# Side-chain substitutions in a minibinder against biotin carboxyl carrier protein

The target was the biotin carboxyl carrier protein of acetyl-CoA carboxylase from an Elusimicrobiota bacterium.

Target sequence: MNSKNNTEKKNNIDSISKLNELYKFMLDNNLEELEVKDTSGFVRIKRRSKKSNKQQMFIYPNNIYSLQPQPVSKIEDNLQNTEKIITPLNGVFYRAASPTTKPFVEEGDIIEQGAILCIIEAMKVMNEIRAEKKCKIIKILIENGTQVTQGQEIFIIQPV

Starting binder: PPLVITMSPEETPNGRLRLHVTVTGDGALDSDDTFRYILRRMRAYLRAVRARMRLLRARRRRQ

Predicted complex (target, then binder):
Amino acid sequence: MNSKNNTEKKNNIDSISKLNELYKFMLDNNLEELEVKDTSGFVRIKRRSKKSNKQQMFIYPNNIYSLQPQPVSKIEDNLQNTEKIITPLNGVFYRAASPTTKPFVEEGDIIEQGAILCIIEAMKVMNEIRAEKKCKIIKILIENGTQVTQGQEIFIIQPV
Amino acid sequence: PPLVITMSPEETPNGRLRLHVTVTGDGALDSDDTFRYILRRMRAYLRAVRARMRLLRARRRRQ
């Protein structure tokens, strides 16, 4: 793992240039971390910390990950075939219609297509987020009343 | 098949965002033109995210 004895030097030239552009993008936009994935692999770039002088950014092709058994990376659940629901809007995440009503869903619930999952309040408008298909709620990632941003993951579900 | 770009920001304890980008195009990161397009989309996305965060903060103070 420490050695870079790869024989594919010419393929790395374009990759190095793109890594530098992603690193610059991360710095210019004041990001803590930037991860870009495609079907062949991913790139993850983090800011240098005071004590973390990692010699290089790691590039892991998707094929290498797919050759390994699926490790248990989550202690809470060892579920497979999960999907994540993201918020399409910036706003405040609410689990219920009001502070005094029951949440729309709870972890472990099996819900039908079209069921309300949560509300995202944006620009004085309450936006209902609904299930696109029948699924089981595996995990609710956001606390009630927490601000979320467009594209942020809010639920982990399992299609049924 | 069209190129689909999915972006997710994540807040960190340091207050800076993590940005996660998934691209469903075949070999999208290998193409220079597609890579530049993805960078432009990422830039526009973050600009929109930050603008909306400012609006939501201002709206909360007026409540």
């Amino acid at each position: 793992m420490n050695s870079k004895n790869n024989t594919e030097k010419k393929n790395n030239i374009d990759s190095i240039s793109k890594l530098n552009e992603l690193y610059k993008f991360m710095l210019d936009n004041n990001l803590e971390e930037l991860e870009v994935k495609d079907t062949s692999g991913f790139v993850r770039i983090k800011r240098r910390s005071k004590k973390s002088n990692k010699q290089q950014m790691f590039i892991y092709p998707n094929n290498i990950y797919s050759l390994q058994p699926q490790p248990v990376s989550k202690i809470e659940d060892n579920l497979q075939n999960t999907e994540k629901i993201i918020t399409p809007l910036n706003g405040v995440f609410y689990r219920a219609a009001s502070p005094t009503t029951k949440p729309f869903v709870e972890e472990g619930d099996i819900i039908e297509q079209g069921a309300i999952l949560c509300i995202i309040e944006a620009m004085k408008v309450m936006n209902e987020i609904r299930a696109e298909k029948k699924c089981k709620i595996i995990k609710i990632l956001i606390e009630n009343g927490t601000q979320v941003t467009q594209g942020q993951e809010i639920f982990i579900i399992q299609p049924v | 098949p069209p190129l689909v770009i999915t972006m997710s920001p994540e807040e960190t304890p340091n207050g800076r965002l993590r940005l996660h980008v998934t691209v469903t195009g075949d070999g999208a990161l290998d193409s220079d033109d597609t890579f530049r397009y993805i960078l432009r989309r990422m830039r526009a996305y973050l600009r929109a995210v930050r603008a909306r965060m400012r609006l939501l903060r201002a709206r909360r103070r007026r409540q």

All structures and substitution effects were predicted computationally, not measured.

## 1. Positions 50 and 59

Histidine was put in place of helical Arg50, which hydrogen-bonded to the target's Asn29 backbone, and lysine in place of Arg59, which formed a salt bridge with target Glu121. Engagement was predicted to be preserved, and the starting design remained the reference. His50 rested against Asn29 and Lys59 had no lasting partner, suggesting that both original bonds were dispensable.

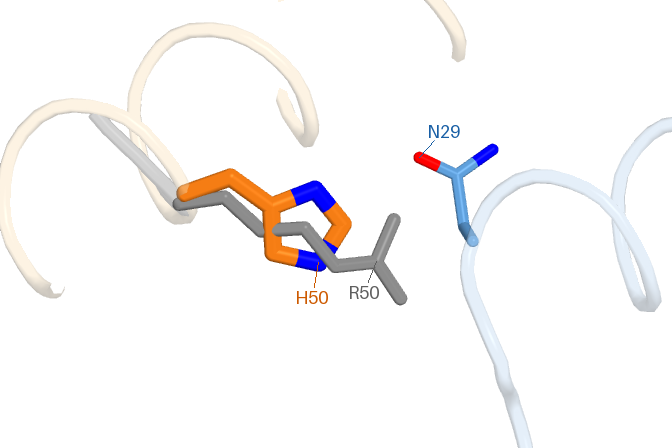
Histidine in place of Arg50 near Asn29, with the old side chain gray, the new orange and target residues blue. These views use one predicted model apiece and draw its polar contacts as dashes; a bond that most other predictions lack is treated as absent in the text.

## 2. Positions 28 and 55

Valine went in place of loop residue Ala28, which grazed target Asp38, and arginine in place of non-contacting Leu55. This binder was predicted to bind better and became the reference. Val28 lay against Asp38 and hydrogen-bonded to it through its backbone, while Arg55 made no steady contact. The larger loop residue may have helped, but neither substitution was tested alone.

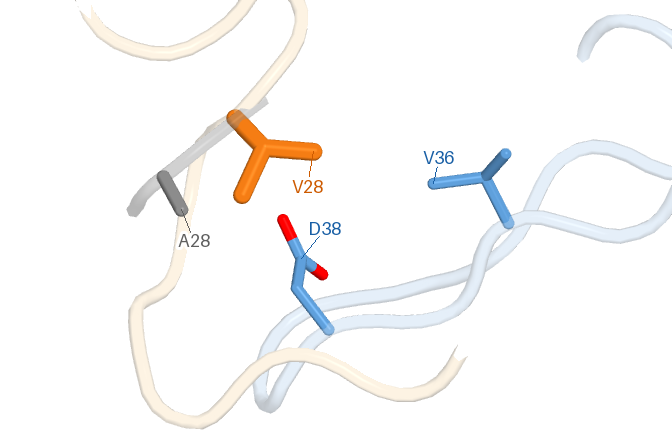
Valine in place of Ala28, with target Val36 and Asp38.

## 3. Positions 29, 35 and 39

This step put tyrosine in place of Leu29, leucine in place of Phe35 and aspartate in place of Leu39. Leu29 had touched target Lys18, Leu19 and Val43; Phe35, target Lys18, Glu21 and Leu22; and Leu39, target Phe25. The predicted interaction was greatly weakened, with no reliable binding arrangement. Three hydrophobic contacts had probably been disturbed together.

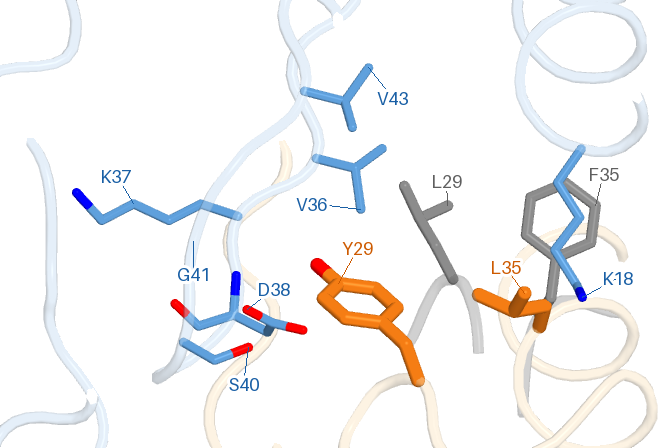
Tyrosine and leucine in place of Leu29 and Phe35 on the earlier pose, near target Lys18, Val36 and Val43.

## 4. Positions 29 and 46

Arginine went in place of both Leu29, beside target Lys18, and Leu46, which lay against target Phe25, Asn29 and Leu31. Engagement was expected to be severely impaired. The binder could not be placed with confidence, plausibly because partly burying charged groups against nonpolar surfaces is costly.

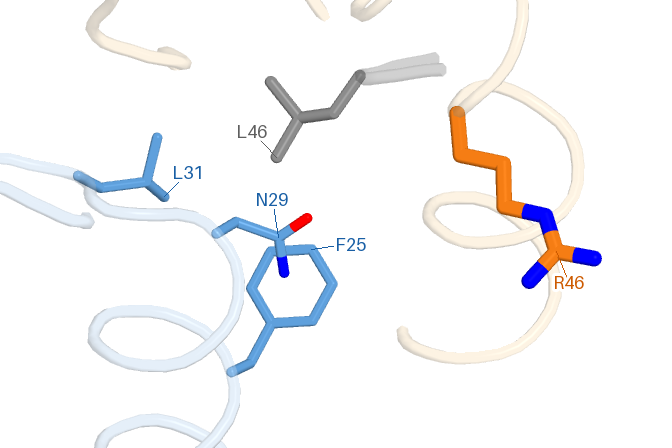
Arginine in place of Leu46 on the earlier pose, with target Phe25, Asn29 and Leu31.

## 5. Positions 17, 42 and 46

Valine went in place of Leu17, whose backbone paired with target Glu32, and phenylalanine in place of Met42 and Leu46, both touching target Phe25. The binder was predicted to bind far worse than the reference. No dependable complex emerged, perhaps because two rigid rings crowded a surface suited to flexible side chains.

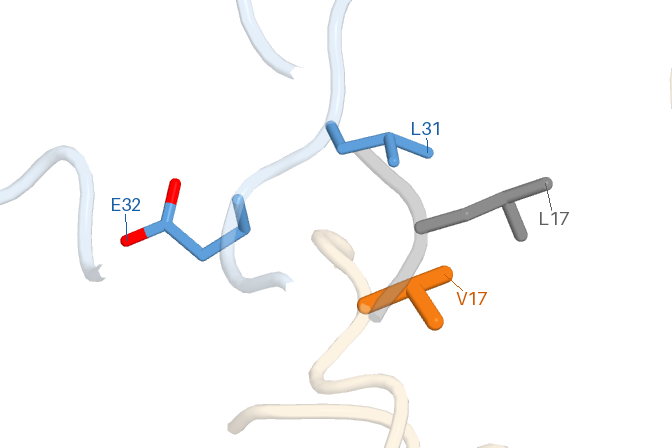
Valine in place of Leu17 on the earlier pose, with target Leu31 and Glu32.

## 6. Positions 35 and 39

Tryptophan went in place of Phe35 and lysine in place of Leu39, which together covered the target helix from Lys18 to Phe25. The modelled interaction was weakened. Trp35 still touched target Leu22 and hydrogen-bonded to Glu21, while Lys39 exchanged Phe25 for a salt bridge with Glu21. These polar bonds apparently did not repay the lost packing.

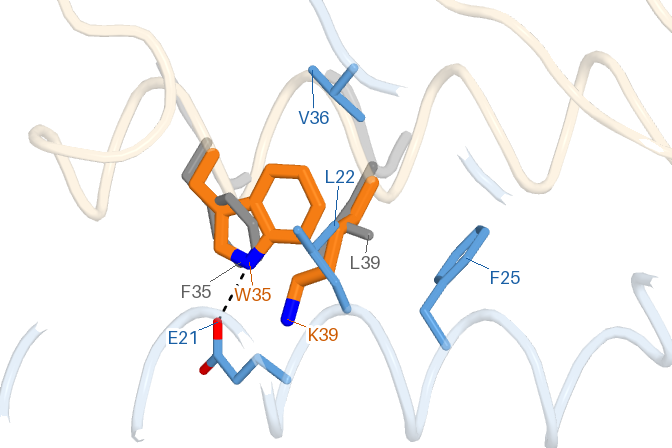
Tryptophan and lysine in place of Phe35 and Leu39, with target Glu21, Leu22 and Phe25.

## 7. Positions 1 and 7

Lysine went in place of Pro1 and leucine in place of Met7, neither of which steadily touched the target. Predicted engagement was impaired. The binder shifted, the Lys1 backbone hydrogen-bonded to target Glu132, and Leu7 brushed target Val125 and Asn127. These contacts did not explain the decline.

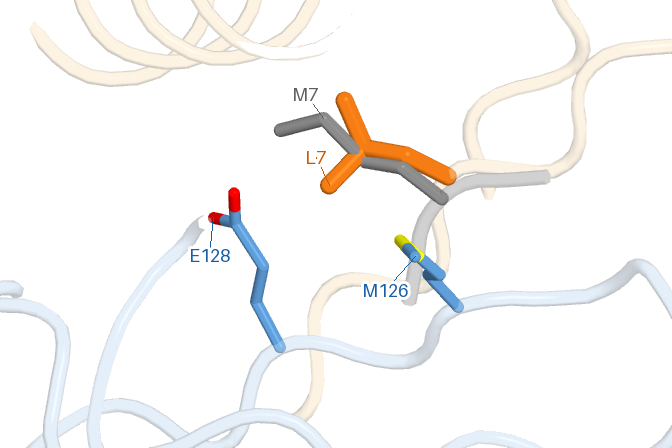
Leucine in place of Met7, with target Met126 and Glu128.

## 8. Positions 10 and 21

Valine went in place of Glu10, which skimmed target Leu89 and Gln150, and alanine in place of Val21, which touched target Val36 and paired backbones with Glu35 and Lys37. The binder was expected to bind worse than the reference. Val10 found no partner, Ala21 kept only the Glu35 bond, and binder Arg16 lost its salt bridge to target Glu32. The pairing between binder and target strands may have loosened.

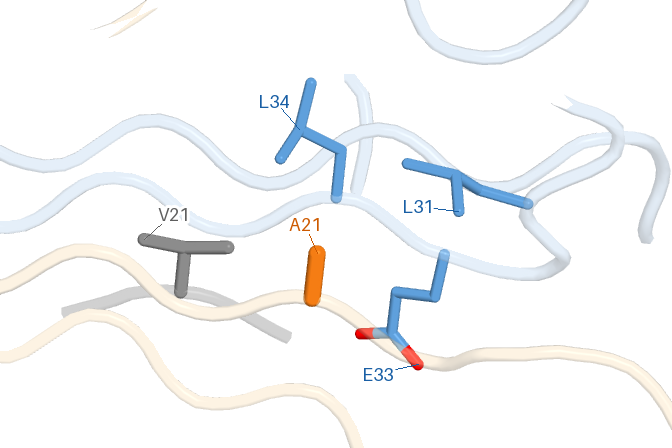
Alanine in place of Val21, with target Leu31, Glu33 and Leu34.

## 9. Positions 16, 21 and 29

This step put glutamine in place of Arg16, alanine in place of Val21 and phenylalanine in place of Leu29. Arg16's contacts included target Asn30, Leu31 and Glu32, while the other two touched target Val36 and Lys18, respectively. The predicted interaction was weakened. Gln16 retained only Asn30, Ala21 lost Val36, and Phe29 lost target Leu19 and its backbone bond to Lys18. Any of these losses could have contributed.

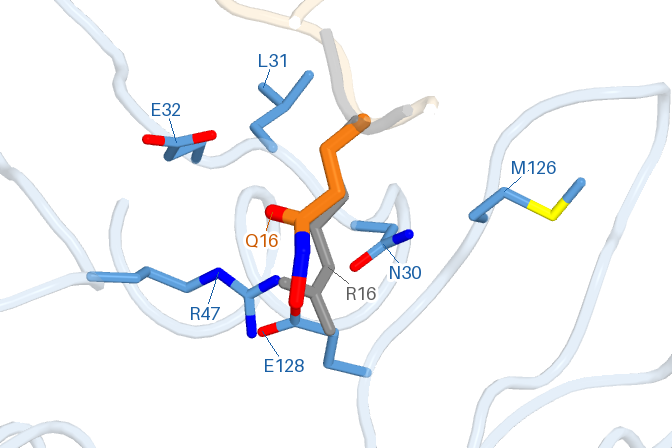
Glutamine in place of Arg16, with target Asn30, Leu31, Glu32 and Arg47.

## 10. Positions 4, 9 and 10

Alanine went in place of non-contacting Val4 and Pro9, and glutamine in place of Glu10, which lightly touched target Leu89 and Gln150. Engagement was predicted to be enhanced, and this variant became the reference. None of the new residues made steady contact, although binder His20 moved its hydrogen bond from target Glu35 to Glu33. Removing proline, which lacks an amide hydrogen, may have regularized the binder's first strand.

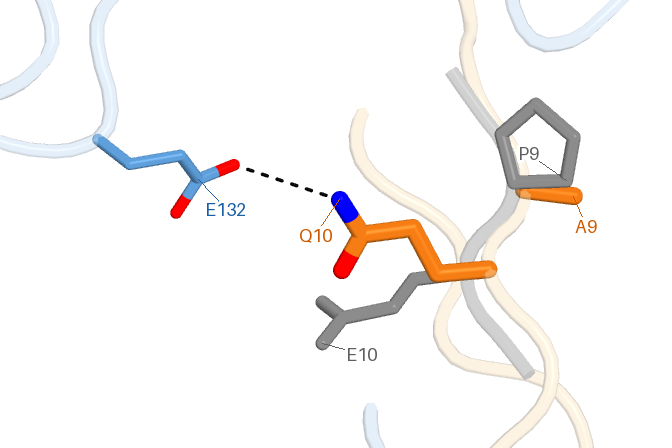
Glutamine and alanine in place of Glu10 and Pro9, with target Glu132.

## 11. Positions 20 and 48

Phenylalanine went in place of His20, which bonded to target Glu33 and touched Glu35, and arginine in place of non-contacting Ala48. The binder was predicted to bind like the reference, which was retained. Phe20 still touched Glu35 and Arg48 had no steady partner, so the Glu33 bond seemed dispensable in this design.

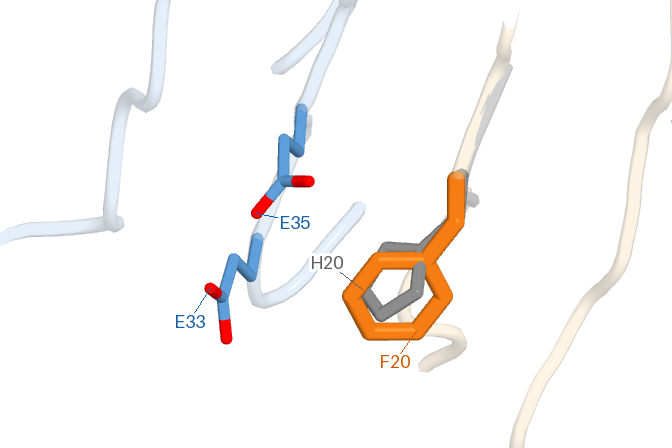
Phenylalanine in place of His20, with target Glu33 and Glu35.

## 12. Positions 6 and 19

Histidine went in place of non-contacting Thr6, and lysine in place of Leu19, which sat against target Leu31 and Leu34 and paired backbones with Glu33 and Glu35. The computed interaction was greatly weakened, leaving the binder's placement uncertain. A charge between two target leucines was a likely cause, though it was not isolated.

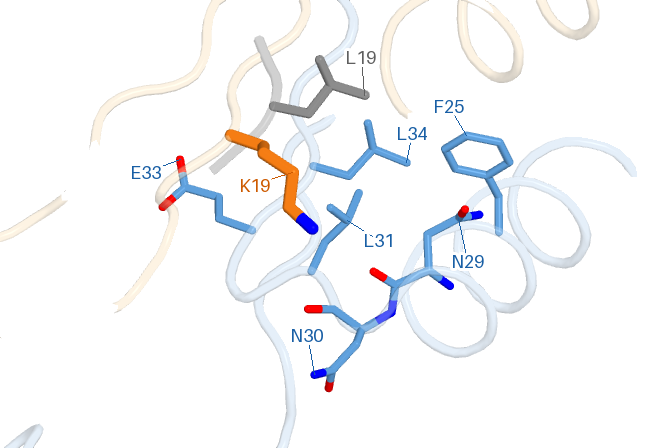
Lysine in place of Leu19 on the earlier pose, with target Phe25, Leu31 and Leu34.

## 13. Positions 29 and 46

Glutamate went in place of Leu29, which touched target Ser15, Lys18 and Leu19, and lysine in place of Leu46, beside target Phe25 and Leu31. Engagement was expected to be severely impaired, and no convincing complex formed. As in step 4, charging both sites probably spoiled their nonpolar packing, even though glutamate could in principle pair with Lys18.

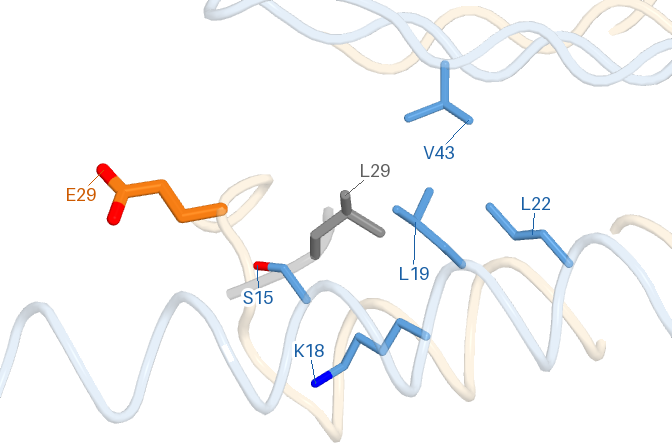
Glutamate in place of Leu29 on the earlier pose, with target Ser15, Lys18 and Leu19.

## 14. Positions 8 and 48

Alanine went in place of Ser8, which grazed target Asn127 and Glu128, and arginine in place of non-contacting Ala48. The binder was predicted to bind far better and became the reference. Ala8 settled against target Pro88, Leu89 and Asn127, while binder Gln10 reached target Leu89 and Ala122, and His20 bonded to the Pro88 backbone. Arg48 merely approached the like-charged target Arg130. A methyl group probably suited this largely nonpolar patch better than a hydroxyl, although Ala8 was not tested alone.

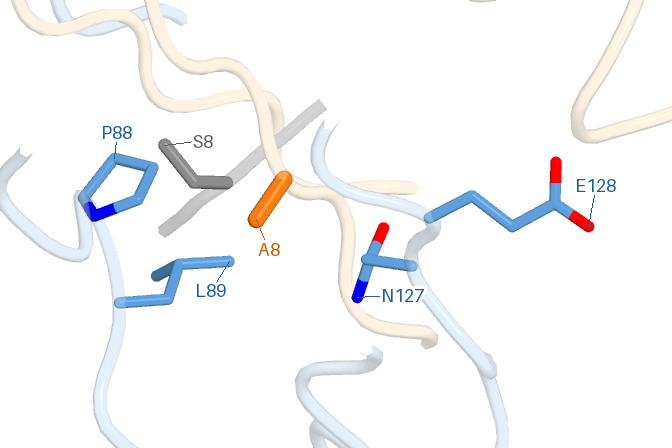
Alanine in place of Ser8, with target Pro88, Leu89, Asn127 and Glu128.

## 15. Positions 32 and 35

Tyrosine went in place of Asp32, a salt-bridge partner of target Lys18, and glycine in place of Phe35, which covered target Lys18, Glu21 and Leu22. The predicted interaction was greatly weakened. Neither new residue held a contact, and the binder shifted. Glycine offered no side chain and may also have destabilized the binder's helix.

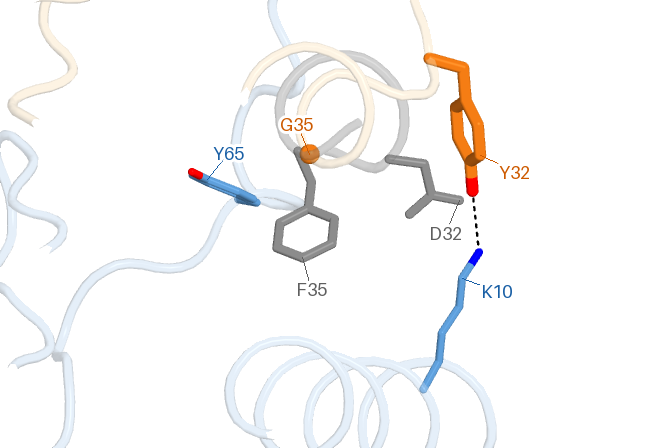
Tyrosine and glycine in place of Asp32 and Phe35, with target Lys10 and Tyr65.

## 16. Positions 9, 20 and 32

This step put methionine in place of Ala9, leucine in place of His20 and tyrosine in place of Asp32. The originals had bonded to target Asn127, to Glu33 and Pro88, and to Lys18, respectively. Predicted engagement was severely impaired. Met9 lost contact, Leu20 kept only target Glu35, and Tyr32 traded the salt bridge for packing against Lys18 and a hydrogen bond to target Glu21. The binder's hold around Pro88 and Asn127 had probably slackened.

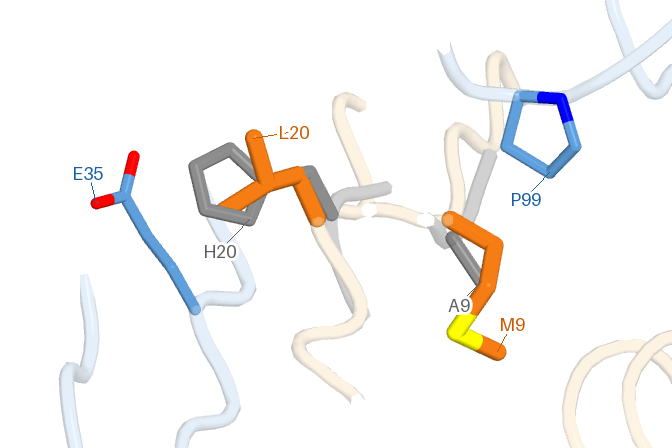
Leucine and methionine in place of His20 and Ala9, with target Glu35 and Pro99.

## 17. Positions 10, 14 and 35

This step put glutamate in place of Gln10, serine in place of Asn14 and tyrosine in place of Phe35. Gln10 had touched target Leu89, Ala122 and Met123, Asn14 had bonded to target Glu32, and Phe35 had covered the target helix. The binder was expected to bind far worse than the reference. Glu10 retained only Leu89, whereas Ser14 kept its bond and Tyr35 added hydrogen bonds to target Lys18 and Glu21. Charge at position 10 was one possible cause.

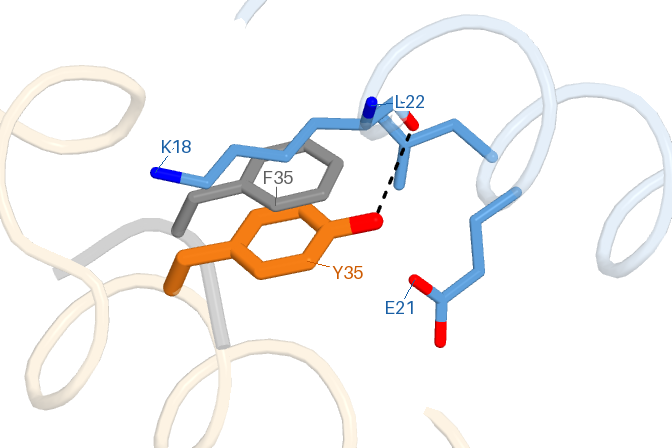
Tyrosine in place of Phe35, with target Lys18, Glu21 and Leu22.

## 18. Positions 8 and 30

Glycine went in place of Ala8, which lay against target Pro88, Leu89 and Asn127, and lysine in place of Asp30, which brushed target Lys18. The modelled interaction was weakened. Neither new residue made steady contact, consistent with a role for the Ala8 methyl group, though Lys30 may have contributed.

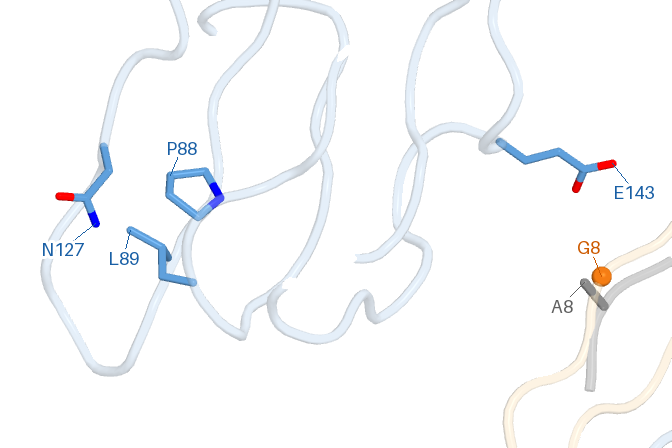
Glycine in place of Ala8, with target Pro88, Leu89 and Asn127.

## The resulting design and the target's preferences

The best design came from step 14 and carried Ala4, Ala8, Ala9, Gln10, Val28, Arg48 and Arg55. It was predicted to bind far better than the starting binder, with a confidently modelled interface.

Final binder: PPLAITMAAQETPNGRLRLHVTVTGDGVLDSDDTFRYILRRMRAYLRRVRARMRRLRARRRRQ

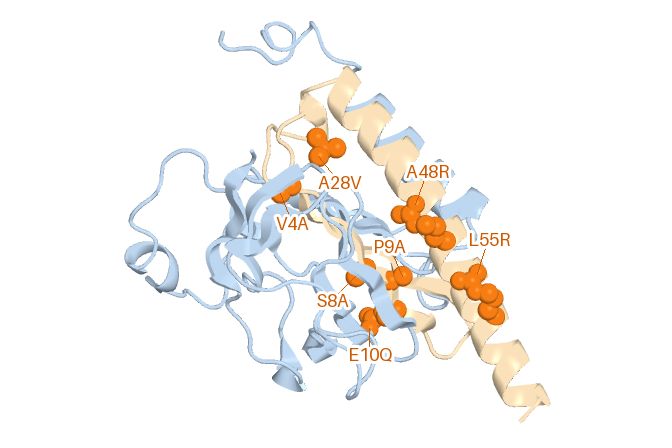
The final complex, with the target pale blue, the binder pale orange and substituted side chains as orange spheres.

The predictions favored a binder strand paired with target Glu32 to Lys37, with Arg16 beside Glu32 and nonpolar Leu19 and Val21 facing target Leu31, Leu34 and Val36. They also favored hydrophobic binder residues along the target helix (Leu29, Phe35, Leu39, Met42 and Leu46), with Asp32 opposite target Lys18. Around target Pro88, Leu89 and Asn127, the preferred binder residues were small Ala8 and Ala9, uncharged Gln10 and hydrogen-bonding His20.

Because substitutions came in groups, individual preferences remained inferences. The predictions argued against charges at binder positions 19, 29, 39 and 46, glycine at 8 or 35, and trading hydrophobic packing for extra polar bonds.